# Substitutions in a nanobody against LexA

The site on the bacterial LexA repressor poses a problem of mixed chemistry. Acidic and basic side chains lie among nonpolar ones, on strands and the loops between them. A binder has to cover the nonpolar surface while finding partners for the polar groups it shields from water. All outcomes here are predictions drawn from computed models of the complex, and neither structures nor binding have been measured.

Target sequence: MSPLTPKQKQVFDYIARHIGEQGFAPSQQEIARAFGFRSLGTVRNYLVRLEREGLLERNWNARRGLQLRTASERGMKLPLAGTVAAGKPIEAIEIPDVIEVPPTMVGSGEHFVLRVAGDSMIGDGIIDGDYVVVRKQATAEHGQTVVALLDNEATVKRLHRRNDRIELHPANPSMQPIVVTDPDNFRIEGVVVGVIRHYRSA

Starting nanobody (VHH, 113 residues): EVQLVESGGGVVQPGGSLRLSCVASRIPFSETNMAWYRQTPGNQRDWLATILPDGFPFYADSVKGRFTVSRDNAKNTVYLQMNSLRPEDTALYYCRDNRYDYWGQGTLVTVSS

Predicted starting complex, target first:
């Protein structure tokens, strides 16, 4: 189960409770009223997100056509993270797209997905256009492949801990390691736990 | 609502030692880089040291070998052990949360004979 924001979970729980108590889903106007939303556009955004997470289905031919999905019908959908602003947590940037992953690829904790740009990790079999599945955490061990924020940009590198310095190593012999010299502009965002590659079907 | 509170400043003779503490509240301390800075009147704040969540330290060249930064994540506290103090170390010392850019009020260190 991909983590919902607290508000997204509250909206889902309200819908589920309403169905359980009334036998049918609440209308969008009822959701807006219950949560103090000023527009039905806001409600629609929450419903689109919950549908993207695999928690709801819509019946477009019915006014109250929302339905809950069972856990066995759901894949794990993770947010696709984009470029992040310096010093801000990745979860503060909402990404409209998600990537469905097998539940066995993720463990406990919060996860996100990053699209790989470039070839710095080609020696580890991670190529341009791949998606890396990341377990969100602020620490990592020597030798782990990490997503780090460095100079306001996300980068995927192998972490090397030396006695007196931290290095970020590409898995590409034509590229050089990066020595972390400015800790104000360096943060570990997580550890890579999986890779997803899409092939075009055309 | 976020508070960073420094303590441990005082007057010390050249060559002496002090240990500063900074207690943080209402931040995810165990996930946050913490830093020490100092400021003399009329100057910008100078970076001294940063410590990562797992305890890995970084130091400015001016204090390397004399100052040691450490943290206790269970107590939400970062420390600065200052040894071999010099008159040039006289300053107001601040801790900082690098993630959200919060600063403490500072603790004064005076090194004089």

Numbering runs sequentially along each chain and follows no antibody scheme. In the starting model, the binder's CDR2 stretches from LexA A138 and T139 across R161 and D164 to I166, reaching P183 and F186. CDR3 lies by LexA D184 and R187, while CDR1 and the framework residues Y37 and W47 complete the interface. Each variant is made from the running best and compared with it, beginning with the starting design. All substitutions are in the binder.

## 1. D54T

D54T is predicted to destabilize the complex severely. D54, in CDR2, rests on LexA T139 and forms a salt bridge with LexA R161. Threonine is polar but uncharged, and the variant has no reliable docked position. The loss of the charge pair is the likely cause.

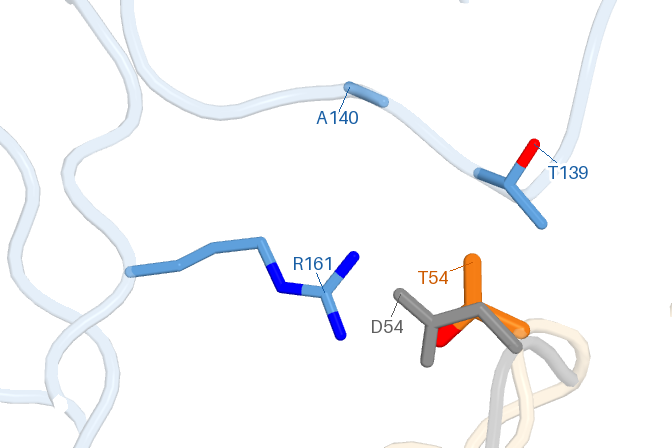
D54T beside LexA T139, A140 and R161, with the old side chain in gray, the new one in orange and target residues in blue. These views use one predicted model apiece and draw its polar contacts as dashes; the text goes by what most predictions agree on, which may be fewer bonds.

## 2. D54L + F58S

D54L + F58S ranks far lower, and the model cannot place the binder with confidence. Leucine offers no charge to LexA R161. Serine removes the CDR2 ring that lies against LexA I166, V180 and P183. Either loss could matter, and their shares cannot be separated.

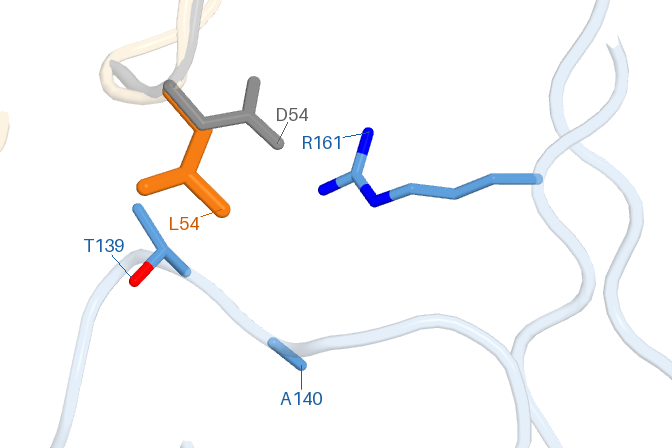
D54L near LexA T139, A140 and R161, with the variant laid onto the earlier design's pose.

## 3. F58M + R99W

F58M + R99W comes out behind in the prediction. M58 keeps LexA I166 and P183 but loses V180. In CDR3, R99 lies along LexA R187, close to the like charges of that residue and K136. Tryptophan removes this potential repulsion but only grazes R187.

The binder also shifts, gaining some packing elsewhere while its N98 loses a hydrogen bond to LexA D184. Any electrostatic relief seems too small to cover the losses.

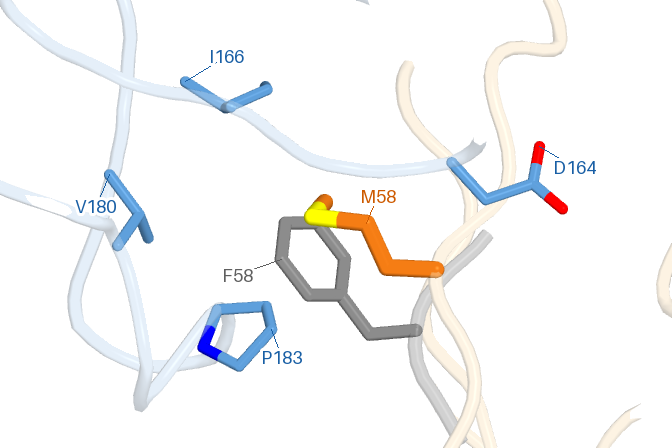
F58M among LexA D164, I166, V180 and P183.

## 4. N98R

N98R is predicted to diminish binding. N98, in CDR3, touches and hydrogen-bonds to LexA D184. Arginine keeps the packing, bonds to the D184 backbone and adds a salt bridge, but the binder's R96 loses its own bridge to that aspartate. The new arginine appears to displace an existing partner, so the extra charge buys little.

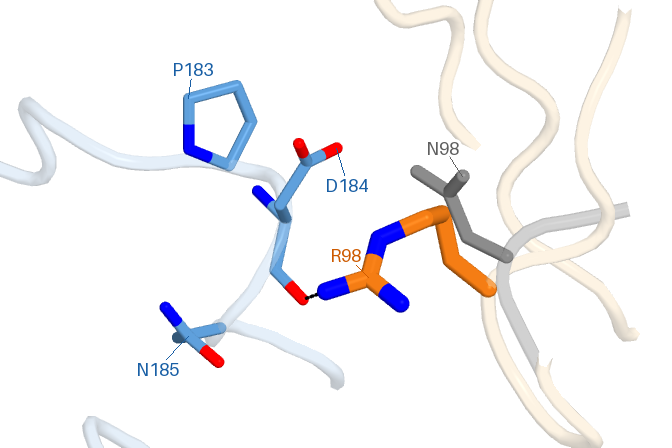
N98R next to LexA P183, D184 and N185.

## 5. D54K

D54K is predicted to be very harmful, leaving no trustworthy model of the complex. Lysine puts a positive charge where aspartate pairs with LexA R161. Repulsion may contribute, although neutral threonine also ranks far lower, so losing the acid may be explanation enough.

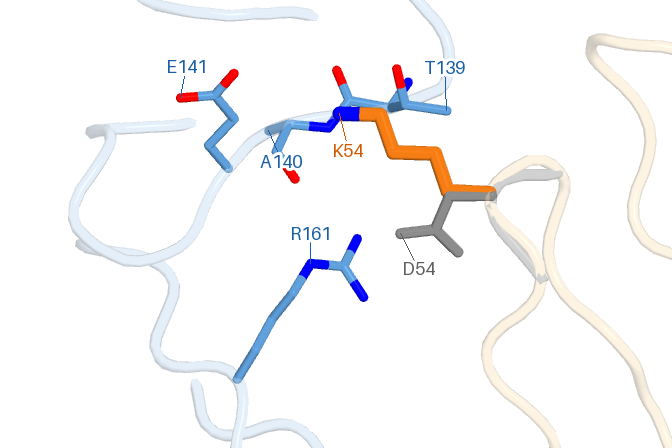
D54K near LexA T139, E141 and R161, with the variant laid onto the earlier design's pose.

## 6. F56Y + Y100N

F56Y + Y100N falls far behind in the prediction, and its binding mode is uncertain. F56, in CDR2, lies against LexA D164, R165 and I166, and tyrosine adds a hydroxyl that needs both room and a partner. Y100, in CDR3, has no consistent target contact but might support its own loop. Neither substitution can be blamed individually.

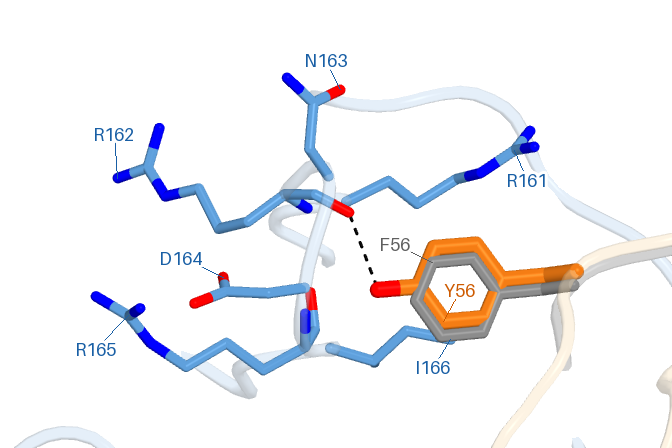
F56Y beside the LexA segment from R161 to I166.

## 7. F56W + R99E

F56W + R99E is predicted to diminish binding sharply. Glutamate at 99 might be expected to suit LexA K136 and R187, yet no convincing docked arrangement emerges. Tryptophan may be too bulky for the surface at LexA D164 to I166, or the charge reversal may be unfavorable in itself.

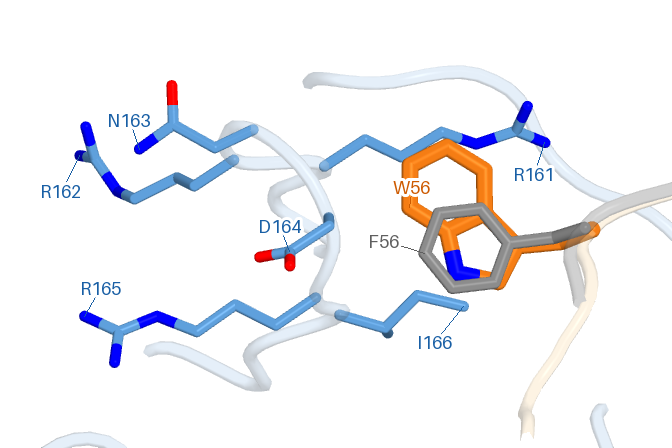
F56W with LexA R161, D164, R165 and I166.

## 8. T50R + R96K

T50R + R96K ranks much lower, with the binder's placement unresolved. T50, in CDR2, sits against LexA P183, where a long, charged arginine could cause crowding. Lysine at 96 keeps the charge facing LexA D184 but lacks arginine's flat guanidinium group, which pairs well with a carboxylate. Both are plausible costs.

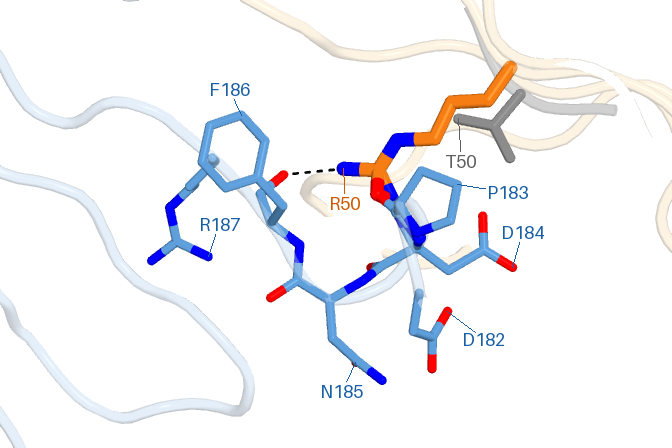
T50R near LexA P183, D184 and F186.

## 9. N33Q + F58L

N33Q + F58L is predicted to destabilize the complex. N33, in CDR1, hydrogen-bonds to the backbone of LexA F186, and the longer glutamine also reaches the backbone of P183. L58 keeps LexA I166 and P183, trading V180 for D164 and R165.

Some packing is gained elsewhere, but the binder's E31 and P53 leave LexA A138, and N98 loses its hydrogen bond to LexA D184. These losses may outweigh the new contacts.

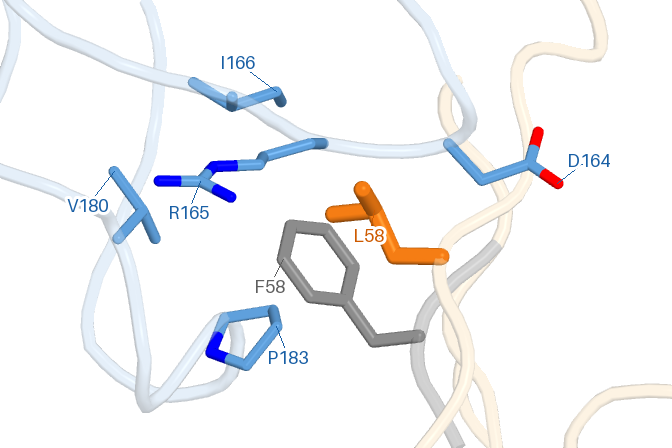
F58L among LexA D164, R165, I166, V180 and P183.

## 10. F56G

F56G is predicted to be highly harmful, and the binder finds no well-defined position. Glycine removes the whole side chain that covers LexA D164, R165 and I166, and it makes the backbone more flexible. The result suggests that position 56 needs a side chain to fill this space.

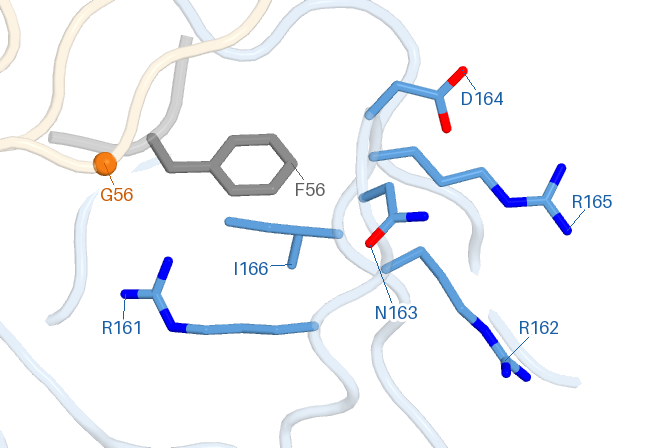
F56G facing LexA R161 to I166.

## 11. F58L + N98R

F58L + N98R comes out far behind, with no dependable prediction of how it docks. Leucine replaces the ring on LexA I166, V180 and P183, while arginine may again compete with the binder's R96 for LexA D184. The drop exceeds that of N98R alone, suggesting that leucine adds a cost in this setting.

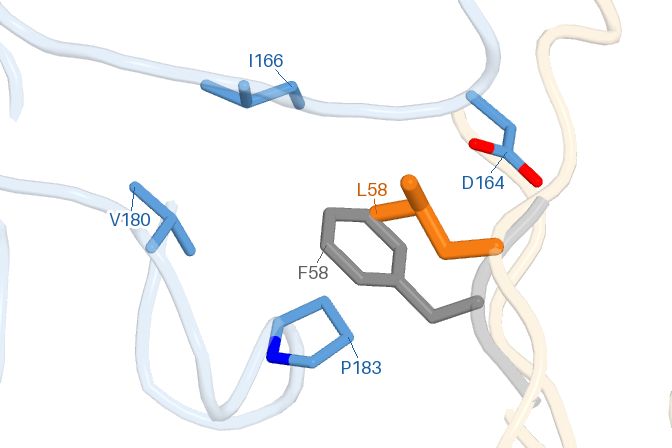
F58L near LexA D164, I166, V180 and P183.

## 12. P28I + P53A

P28I + P53A is predicted to be harmless, ranking about level with the running best, which stays in place. Position 28, in CDR1, makes no sustained target contact as either residue. In CDR2, P53 rests on LexA A138, whereas alanine only brushes A138 and T139.

The binder's N98 moves its hydrogen bond to the backbone of LexA D184, and R99 gains a salt bridge with LexA E189. Proline appears dispensable at both positions.

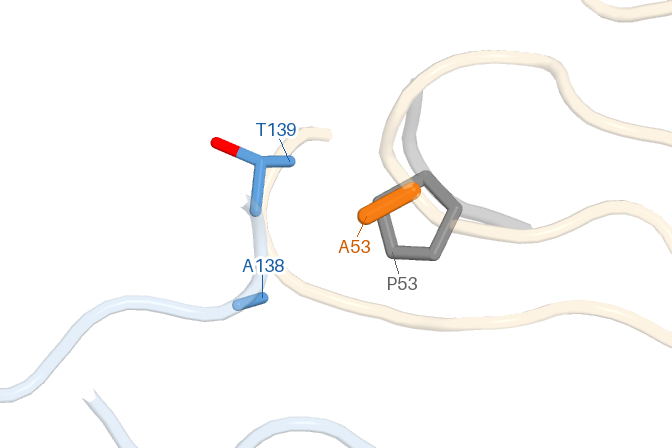
P53A beside LexA A138 and T139.

## 13. P53V + F56M

P53V + F56M is predicted to boost binding and becomes the running best. Branched valine covers LexA T139 as well as A138. Methionine retains phenylalanine's contacts with LexA D164, R165 and I166, perhaps fitting them more easily because it is flexible.

The binder's Y37 and W47 now press on LexA D184, and R96 hydrogen-bonds to its backbone. In exchange, E31 leaves LexA A138, and F58 leaves LexA I166 and V180. The gain belongs to the pair, and both substitutions carry forward.

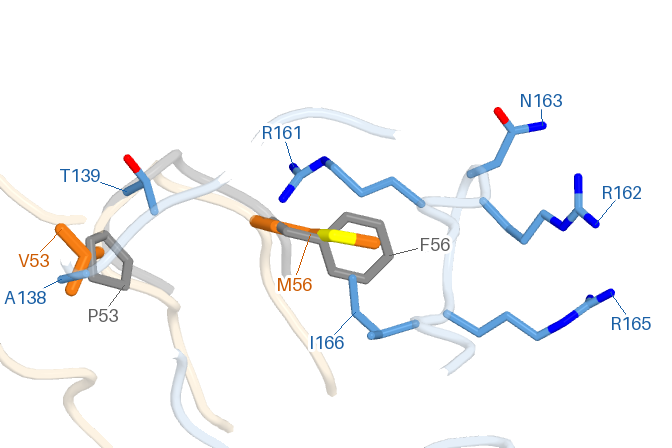
P53V and F56M with LexA A138, T139, R161, R165 and I166.

## 14. N33H

N33H ranks lower than the new running best. Histidine preserves the hydrogen bond to the backbone of LexA F186. However, the binder's Y37 and W47 lose their packing on LexA D184, and W47 also loses P183. The larger ring probably keeps the neighboring framework from settling against the target.

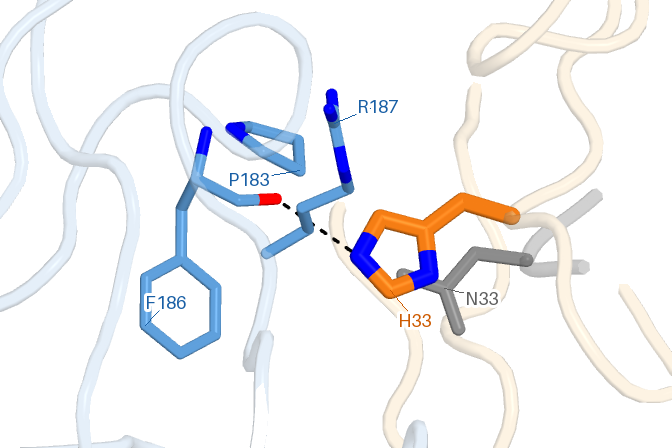
N33H next to LexA P183, F186 and R187.

## 15. F58Y + R99A

F58Y + R99A is predicted to be harmful. Tyrosine keeps LexA P183, regains V180 and hydrogen-bonds to the backbone of I166 and V180. Alanine removes the like charge near LexA K136 and R187, but gives up most of the contact with R187 and the salt bridge that R99 makes to LexA E189 in the running best.

Although N98 gains a hydrogen bond to LexA D184, the binder's Y37 and W47 stop packing there and R96 loses its backbone bond. Tyrosine's own effect remains unknown.

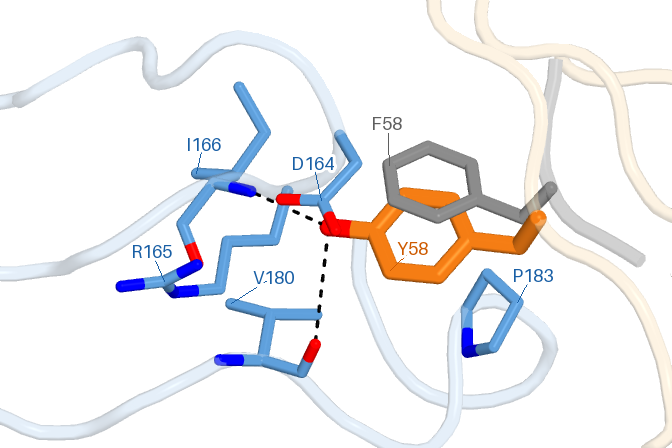
F58Y among LexA R165, I166, V180 and P183.

## 16. A35T

A35T is predicted to stabilize the complex and joins P53V + F56M in the running best. A35, in CDR1, only just reaches LexA D184. Threonine packs against the aspartate and hydrogen-bonds to it, while the binder's T50 gives up a hydrogen bond and N98 its packing there. A small hydroxyl-bearing side chain seems to fill the gap and offer a better-placed partner for the acid.

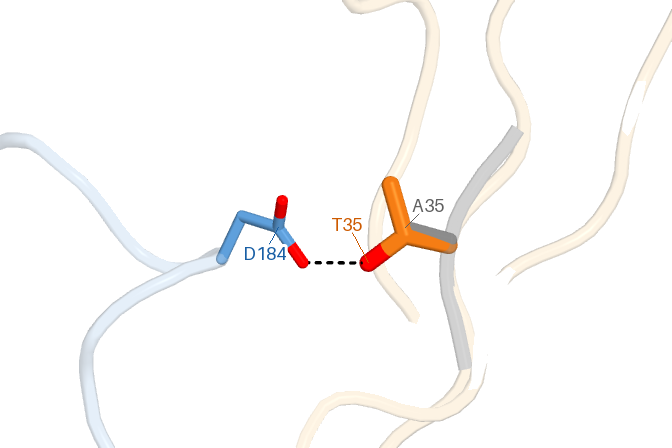
A35T beside LexA D184.

## 17. D54Q + N98Q

D54Q + N98Q ranks far lower in the prediction. Q54 touches LexA T139 and R161 but cannot form the salt bridge. Q98 keeps hydrogen bonds to the backbone of LexA D184 and F186, adds one to P183 and packs on D184, but the bond from the binder's backbone to LexA R187 disappears.

The binder's M56 also loses LexA D164, and R96 its bond to the D184 backbone. The missing acid fits the other results at position 54, though N98Q may contribute.

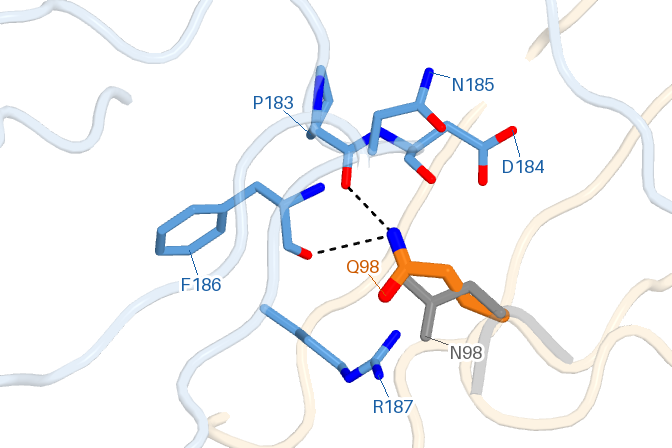
N98Q near LexA P183, D184, F186 and R187, with the old binder laid onto the new pose.

## The best design and what the site favors

The best design overall is A35T + P53V + F56M. It ranks higher than the starting nanobody, and its interface is predicted with moderate confidence.

Final sequence: EVQLVESGGGVVQPGGSLRLSCVASRIPFSETNMTWYRQTPGNQRDWLATILVDGMPFYADSVKGRFTVSRDNAKNTVYLQMNSLRPEDTALYYCRDNRYDYWGQGTLVTVSS

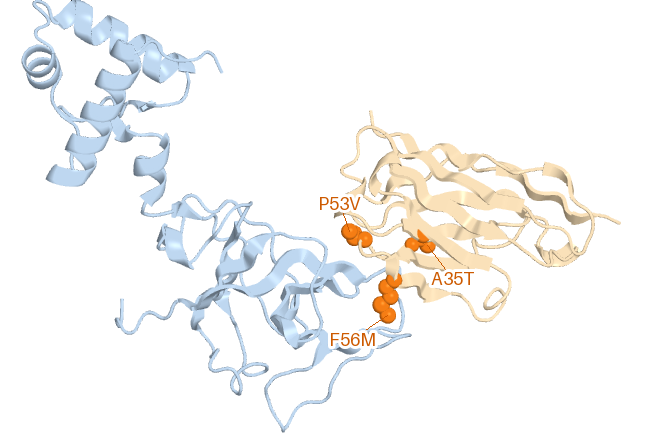
The whole final complex, with LexA in pale blue, the binder in pale orange and the side chains that differ from the start as orange spheres.

The predictions favor an acid at binder position 54, opposite LexA R161, since every variant lacking D54 ranks far lower. They also favor surrounding LexA D184 with complementary groups: a small hydroxyl at 35, tyrosine at 37 and arginine at 96. Compact asparagines at 33 and 98 suit the target's backbone around D184 and F186, where larger replacements come out behind.

Packing comes from V53 on LexA A138 and T139, M56 on D164 to I166, and L52 on F186, with the binder's W47, T50 and F58 around LexA P183. The models favor medium-sized nonpolar side chains at 53 and 56, tested as a pair. F58 and R99 are worth keeping, although they are only ever replaced alongside other substitutions. R99 pairs with LexA E189 despite the like charge of R187 nearby.

The predictions argue against removing the charge at 54, emptying position 56 or adding a competing arginine at 98, and they suggest caution with extra bulk at 50 and 56. A new hydrogen bond or salt bridge has to be weighed against the contacts it disturbs, especially around LexA D184.